User: What chemical problem does this site on large ribosomal subunit protein uL18 pose for a minibinder?

Reply: The site combines exposed aromatic and aliphatic side chains on a sheet with polar, often charged loops. A binder has to cover the greasy parts while accommodating the polar groups around them. Every effect described here comes from a structure prediction model's scoring of a computed interface, and none is confirmed by experiment.

User: The target sequence is: MISKPDKNKTRQRRHARVRGKISGTSERPRLNIFRSNKNIYAQLIDDVAGVTLASASTLDKDIKDPENKTAASAQVGALIAKRAVADGHKVVVFDRGGYLYHGRVAALAEAARENGLEF

The starting binder is: PEFEDLNPEERELLRKMEEMMEEVVEDVRRHPEDFSSSPAMTRRILMNHFYELVRRRRAERAAQQ

Predicted structure:
């Protein structure tokens, strides 16, 4: 008889602990993601100062007729990276939030890396 | 004041932002352990983005004139 692996219980216990809170600073801001059904938002946050250093989303005019939501997310990633670099930020900490790292979130992150952010 | 009266296009953008903000804030409220920002901070972050969108669009219009 083969029983299912028990690793899910260990992972759930670590998930239940309040951790994974990611804090950004002026030297290493937090690249934060919010995703809605139709849009995706990226922000660069200094949690110590309590300010947003840069932001971008699918509501920006700079987003050019993307073919699909994944392409739109890549454009947002490129845009937040370009805005961040223009303001002198390069090294960041990525905060995917409650979203899985695939699809739109992954496309955003990869484009941000391609456009100058390091994380 | 940082923002004067919103024009009709900007008011429509605000309506879109508010609708989407309610979706995102509700996700954070339901799953606070999965996010680094609180529901209140999330609302501030998204409203700050709206103001930046308006600022950029107004600057572009001025540059195109």
């Amino acid at each position: 008889m083969i029983s299912k692996p028990d690793k899910n219980k260990t992972r759930q216990r670590r998930h239940a602990r309040v951790r994974g809170k990611i804090s950004g600073t002026s030297e290493r801001p937090r690249l934060n993601i919010f995703r809605s059904n139709k849009n995706i938002y990226a922000q660069l946050i200094d949690d110590v100062a309590g300010v947003t250093l840069a932001s971008a989303s699918t509501l920006d005019k700079d987003i050019k007729d993307p073919e699909n939501k994944t392409a739109a997310s890549a454009q947002v990633g490129a845009l937040i990276a370009k805005r961040a670099v223009a303001d002198g930020h390069k090294v960041v900490v990525f905060d995917r939030g409650g979203y899985l790292y695939h699809g739109r979130v992954a496309a955003l992150a990869e484009a941000a890396r391609e456009n100058g952010l390091e994380f | 004041p940082e923002f004067e009266d919103l024009n009709p296009e900007e008011r429509e953008l605000l309506r879109k932002m508010e609708e989407m903000m309610e979706e995102v804030v509700e996700d954070v409220r339901r799953h606070p352990e999965d996010f680094s920002s609180s529901p209140a901070m999330t609302r501030r972050i998204l409203m700050n983005h709206f103001y930046e969108l308006v600022r950029r669009r107004r600057a572009e219009r001025a540059a195109q004139q």

How do they meet?

Reply: The binder lays two helices across target F34, Y41 and L59, while its connecting loop reaches target G98 and Y99. This design is the first template, meaning the best so far, against which a candidate is judged.

User: What happens with the binder mutations M20I and D34P?

Reply: The score is essentially unchanged. In helix 1, M20 touches target N39, Y41 and L59, whereas the shorter isoleucine reaches only Y41. In the loop, proline still rests on target G98 but loses the aspartate's hydrogen bonds to it and to target H15. These losses appear tolerable, and the template stays.

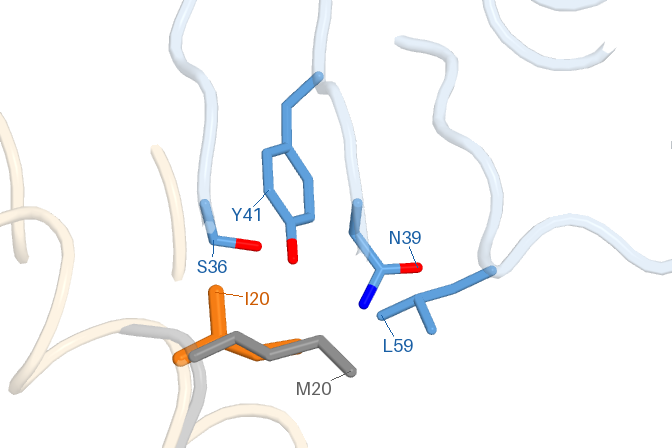
M20I near target N39, Y41 and L59, with the old side chain gray, the new one orange and target residues blue. In every panel, a dashed line is a polar contact in that particular model; the text goes by what most predictions agree on, which may be fewer bonds.

User: And H49D with E60M, both in helix 2?

Reply: This candidate ties with the template, which is kept. H49 lies against target Y41 and the S55 to S57 strand, hydrogen bonding to both serines; aspartate bonds to target Q43 instead. M60 touches target K61 and removes a like-charge approach to target D62, which might offset the lost histidine contacts.

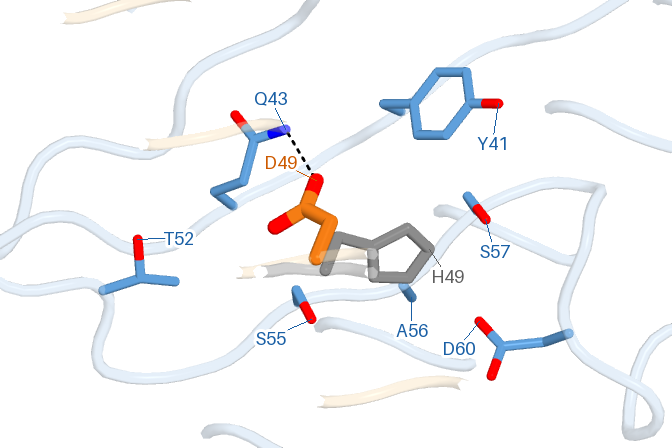
H49D among target Y41, Q43, S55 and S57.

User: What about F35Y, I45E and L53F?

Reply: Together they are far inferior by the score. The loop's F35 contacts target K21, F34, G97, G98 and Y99; tyrosine retains only Y99. In helix 2, E45 leaves target F34 and Q43, forming a salt bridge with target R30 but approaching acidic D47. F53 keeps the leucine's partners. Lost nonpolar cover is a plausible cause.

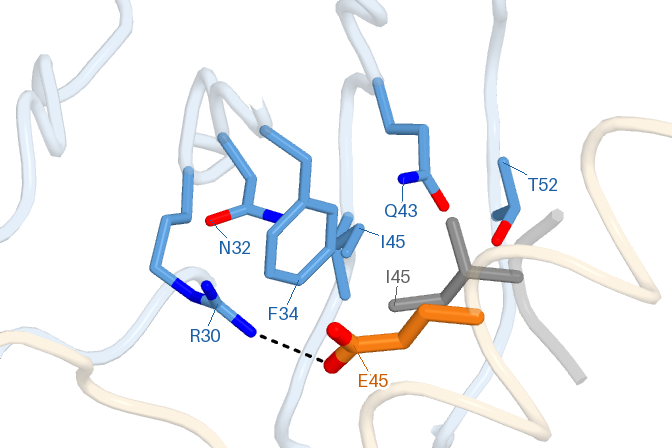
I45E beside target R30, F34 and Q43.

User: How do E23D, L46Y and R56Q fare?

Reply: By the score, they are much inferior. Shortening E23 in helix 1 forfeits its hydrogen bond to the target N37 backbone. In helix 2, Y46 meets target F34 and Y41 as leucine does, though with more bulk. Q56 removes a positive charge beside target R83, but any relief is evidently insufficient.

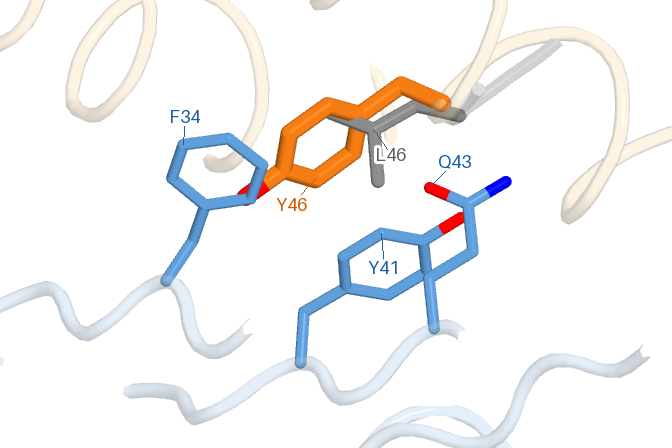
L46Y against target F34 and Y41.

User: Suppose the loop takes D34L and F35I.

Reply: That candidate is inferior by the score. L34 preserves the backbone hydrogen bond to target G98 but loses the bond to target H15. I35 merely grazes target G97, suggesting that a short, branched side chain cannot cover the surface a flat ring does.

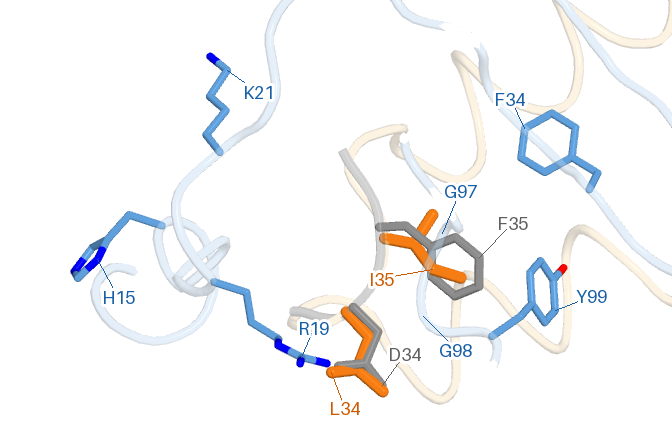
F35I and D34L near target H15, G97, G98 and Y99.

User: What do E2P and P8A do?

Reply: They make the design superior by the score, and it becomes the template. Neither position, in the opening loop and helix 1 respectively, holds a steady target contact before or after. Contacts do not explain the gain, though moving a rigid proline could affect how the helix starts.

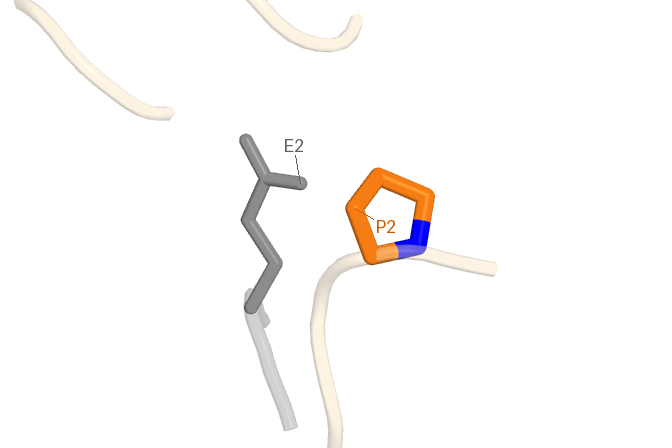
E2P, with no target residue close enough to draw.

User: And L6F, E18L and T42V on that template?

Reply: The score rates this candidate superior, so all three carry forward. Positions 6 and 18 have no steady target contact. In helix 2, valine replaces threonine's hydroxyl with a methyl against target F34, plausibly a better match for the ring. Binder K16 and M17 now reach target L59, and E19 pairs with target K38, although the loop loses hydrogen bonds to target K21 and I22. No single mutation can be credited.

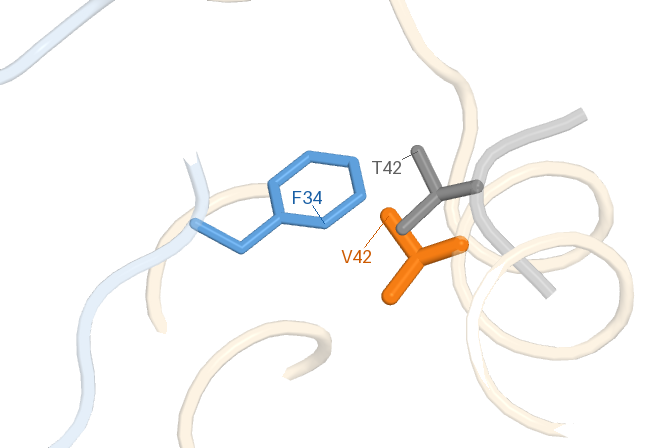
T42V against target F34.

User: What comes of E19I and E33S?

Reply: The score holds level, and so the template stands. Isoleucine gives up the salt bridge from helix 1 to target K38, and serine loses the loop's faint touch on target R17. Neither contact seems essential.

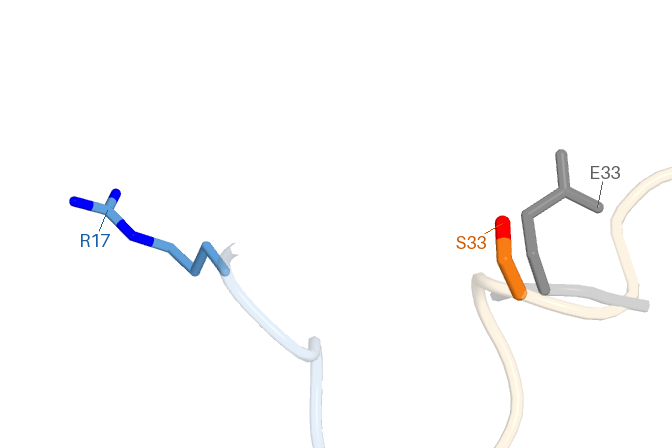
E33S near target R17.

User: How about E33Q, F35P and L53H?

Reply: The result is far inferior by the score, and the model cannot place the binder reliably. In the template, E33 brushes target R17, F35 covers target G98 and Y99, and L53 rests on target L59 and D60. Removing the ring and making position 53 polar could disrupt two separate patches.

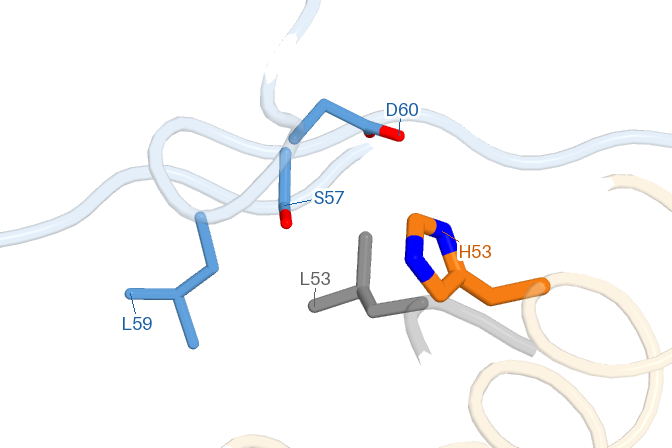
L53H near target S57, L59 and D60.

User: What if the mutations are F35Q, S36T and L46W?

Reply: By the score this is greatly inferior, again without a trustworthy binding position. The mutations remove the ring beside target Y99, add a branch to the serine bonded to target D95, and put a large indole where leucine meets target F34 and Y41. Any of these could be responsible.

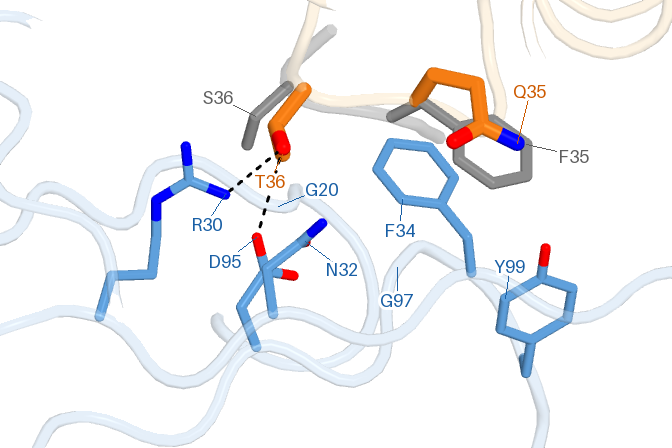
S36T and F35Q near target D95, G97 and Y99.

User: Where do E23R, D34E and H49N lead?

Reply: They lead to a design markedly inferior by the score. R23 loses the glutamate's hold on target S36 and N37, while E34 preserves the contacts with target G98. N49 leaves the serine-bearing strand for target Q43. Since aspartate makes a similar switch in a level candidate, suspicion falls more on the charge reversal at 23.

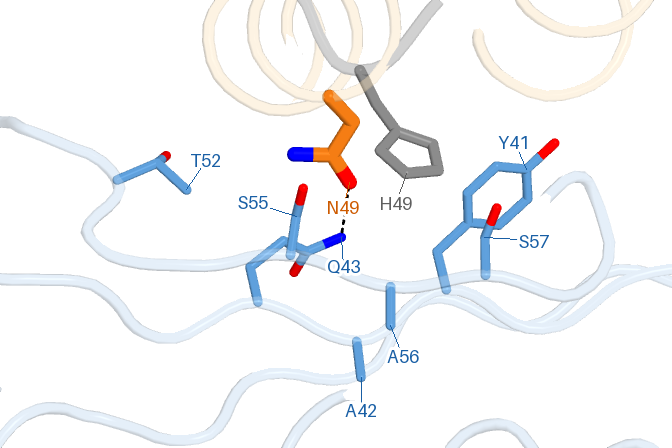
H49N among target Y41, Q43, S55 and S57.

User: And two phenylalanines, D27F and L46F?

Reply: The pair proves far inferior by the score. In helix 1, F27 settles on target Y99, which aspartate only skims. F46 still meets target F34 and Y41, but binder M20 loses target F34 and I40. The larger side chains may disturb the packing around them.

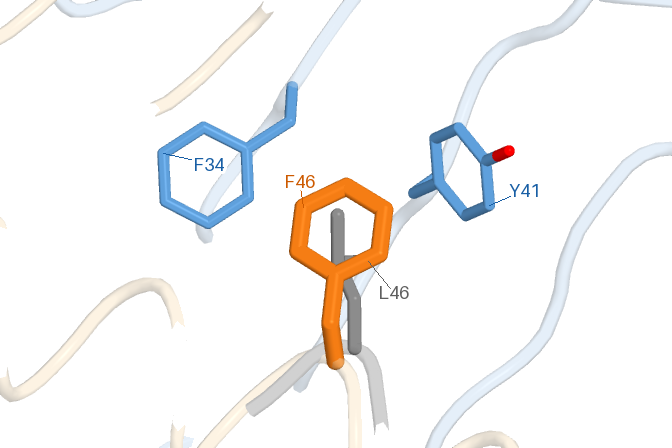
L46F against target F34 and Y41.

User: What is the effect of K16R with R56Q?

Reply: It is neutral by the score, leaving the template in place. Arginine in helix 1 leans on target L59 as lysine does. Glutamine removes the like-charge encounter with target R83, along with most of that contact. R56Q thus seems an unlikely cause of the earlier drop alongside E23D and L46Y.

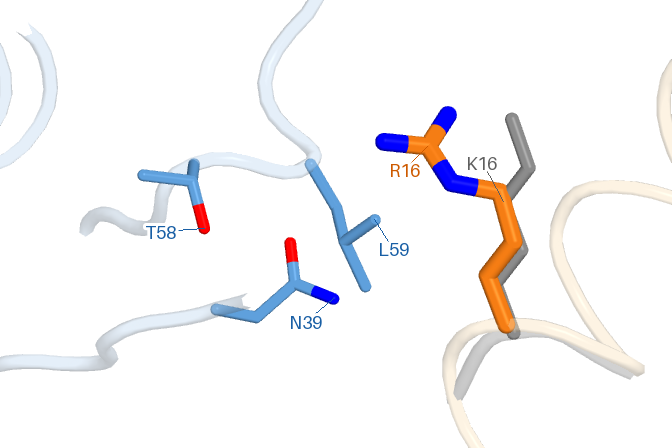
K16R beside target L59.

User: How do E23Q and V42H compare?

Reply: The score marks them as strongly inferior. Q23 still touches target S36 but loses the hydrogen bonds to target N37, perhaps because an amide accepts them less well than a carboxylate. H42 stays on target F34, with a larger, more polar group than valine.

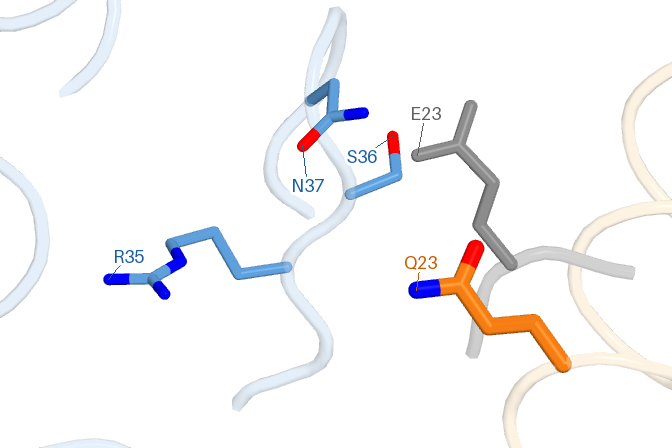
E23Q near target S36 and N37.

User: What about H49Y and E60Y?

Reply: This candidate comes out inferior by the score. Y49 keeps the histidine's packing partners and hydrogen bonds to target S57 and D60, but no longer to S55. Y60 abandons the salt bridge that E60 makes with target K61 in this template. Either loss could contribute.

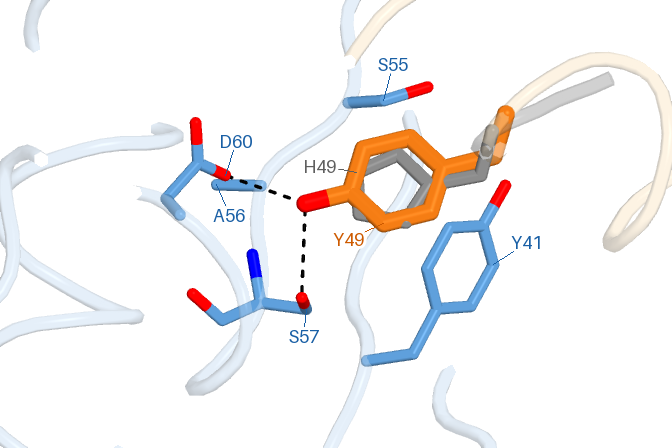
H49Y beside target Y41, S55, S57 and D60.

User: And S36K with L46V?

Reply: They are inferior by a wide margin in the score. The loop's lysine trades serine's hydrogen bond to target D95 for one to the target I22 backbone, and lies against target R30 and D47. V46 still touches target F34 and Y41, but may fill the space less well, and binder M20 again loses target F34.

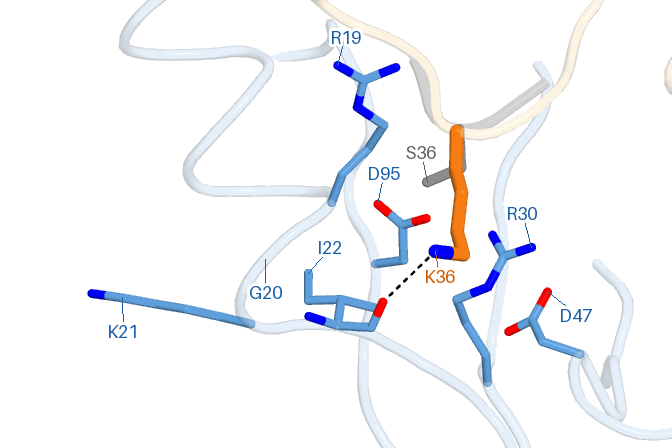
S36K among target I22, R30, D47 and D95.

User: What follows from E19S and L46H?

Reply: The design becomes far inferior by the score. Serine drops the salt bridge to target K38, a loss tolerated with E19I. That points toward H46, which keeps the leucine's partners but sets a polar ring against target F34 and Y41. Binder K16 and M17 also leave target L59.

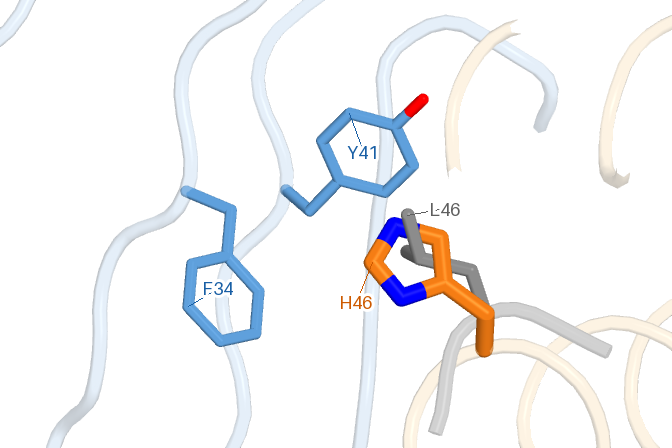
L46H against target F34 and Y41.

User: How do E23L, L53F and E60Q turn out?

Reply: They are much inferior by the score, and the binder shifts on the target. Leucine cannot reproduce the glutamate's hydrogen bonds to target N37. F53 retains target L59 but loses D60, and Q60 swaps the salt bridge with target K61 for a hydrogen bond to D62. The shift makes blame hard to assign.

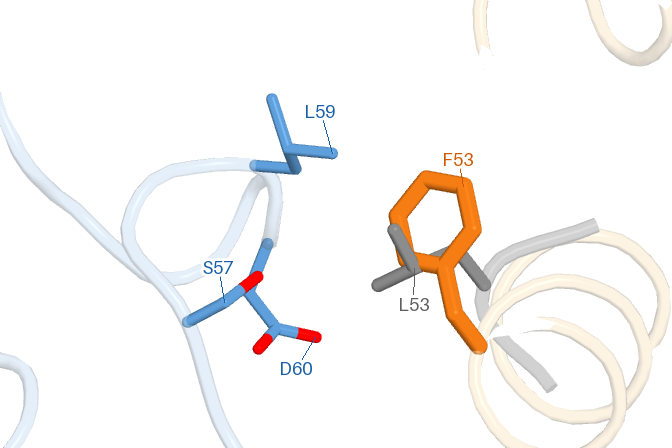
L53F near target S57, L59 and D60.

User: Which design is best overall?

Reply: The one carrying E2P, L6F, P8A, E18L and T42V is far superior to the start by the score, with a confidently predicted interface. Its sequence is: PPFEDFNAEERELLRKMLEMMEEVVEDVRRHPEDFSSSPAMVRRILMNHFYELVRRRRAERAAQQ

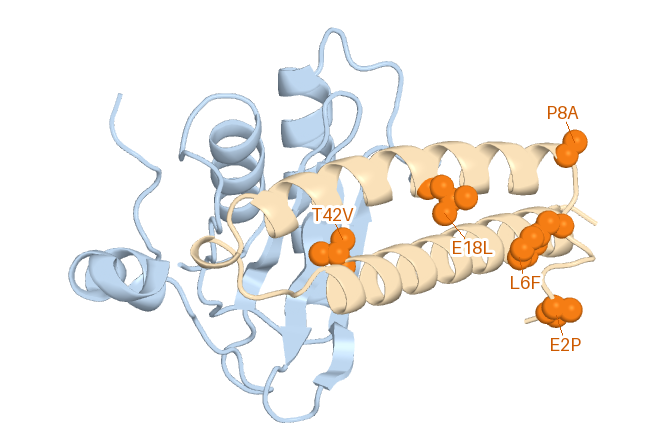
The final complex, with the target pale blue, the binder pale orange and side chains that differ from the start as orange spheres.

User: So what does this target want from a binder?

Reply: The predictions favor nonpolar cover over target F34 and Y41, supplied by binder M20, V24, V42, I45 and L46. Leucine looks best suited to 46, where every candidate with an aromatic, polar or smaller replacement is far inferior. They also favor L53 on target L59 and phenylalanine at 35 beside target G98 and Y99.

Around that core, the preferred polar groups are glutamate at 23, bonding to target N37, and a small serine at 36, bonding to target D95. H49 fits the target's serine-bearing strand, although one candidate tolerates aspartate there. Binder positions 16, 19, 33 and 56 appear more forgiving.

Because the mutations come in groups, these preferences are inferences. The predictions argue against charge at 45, a bulky polar group at 42, added bulk at 36 or 53, and giving up E23, F35 or L46.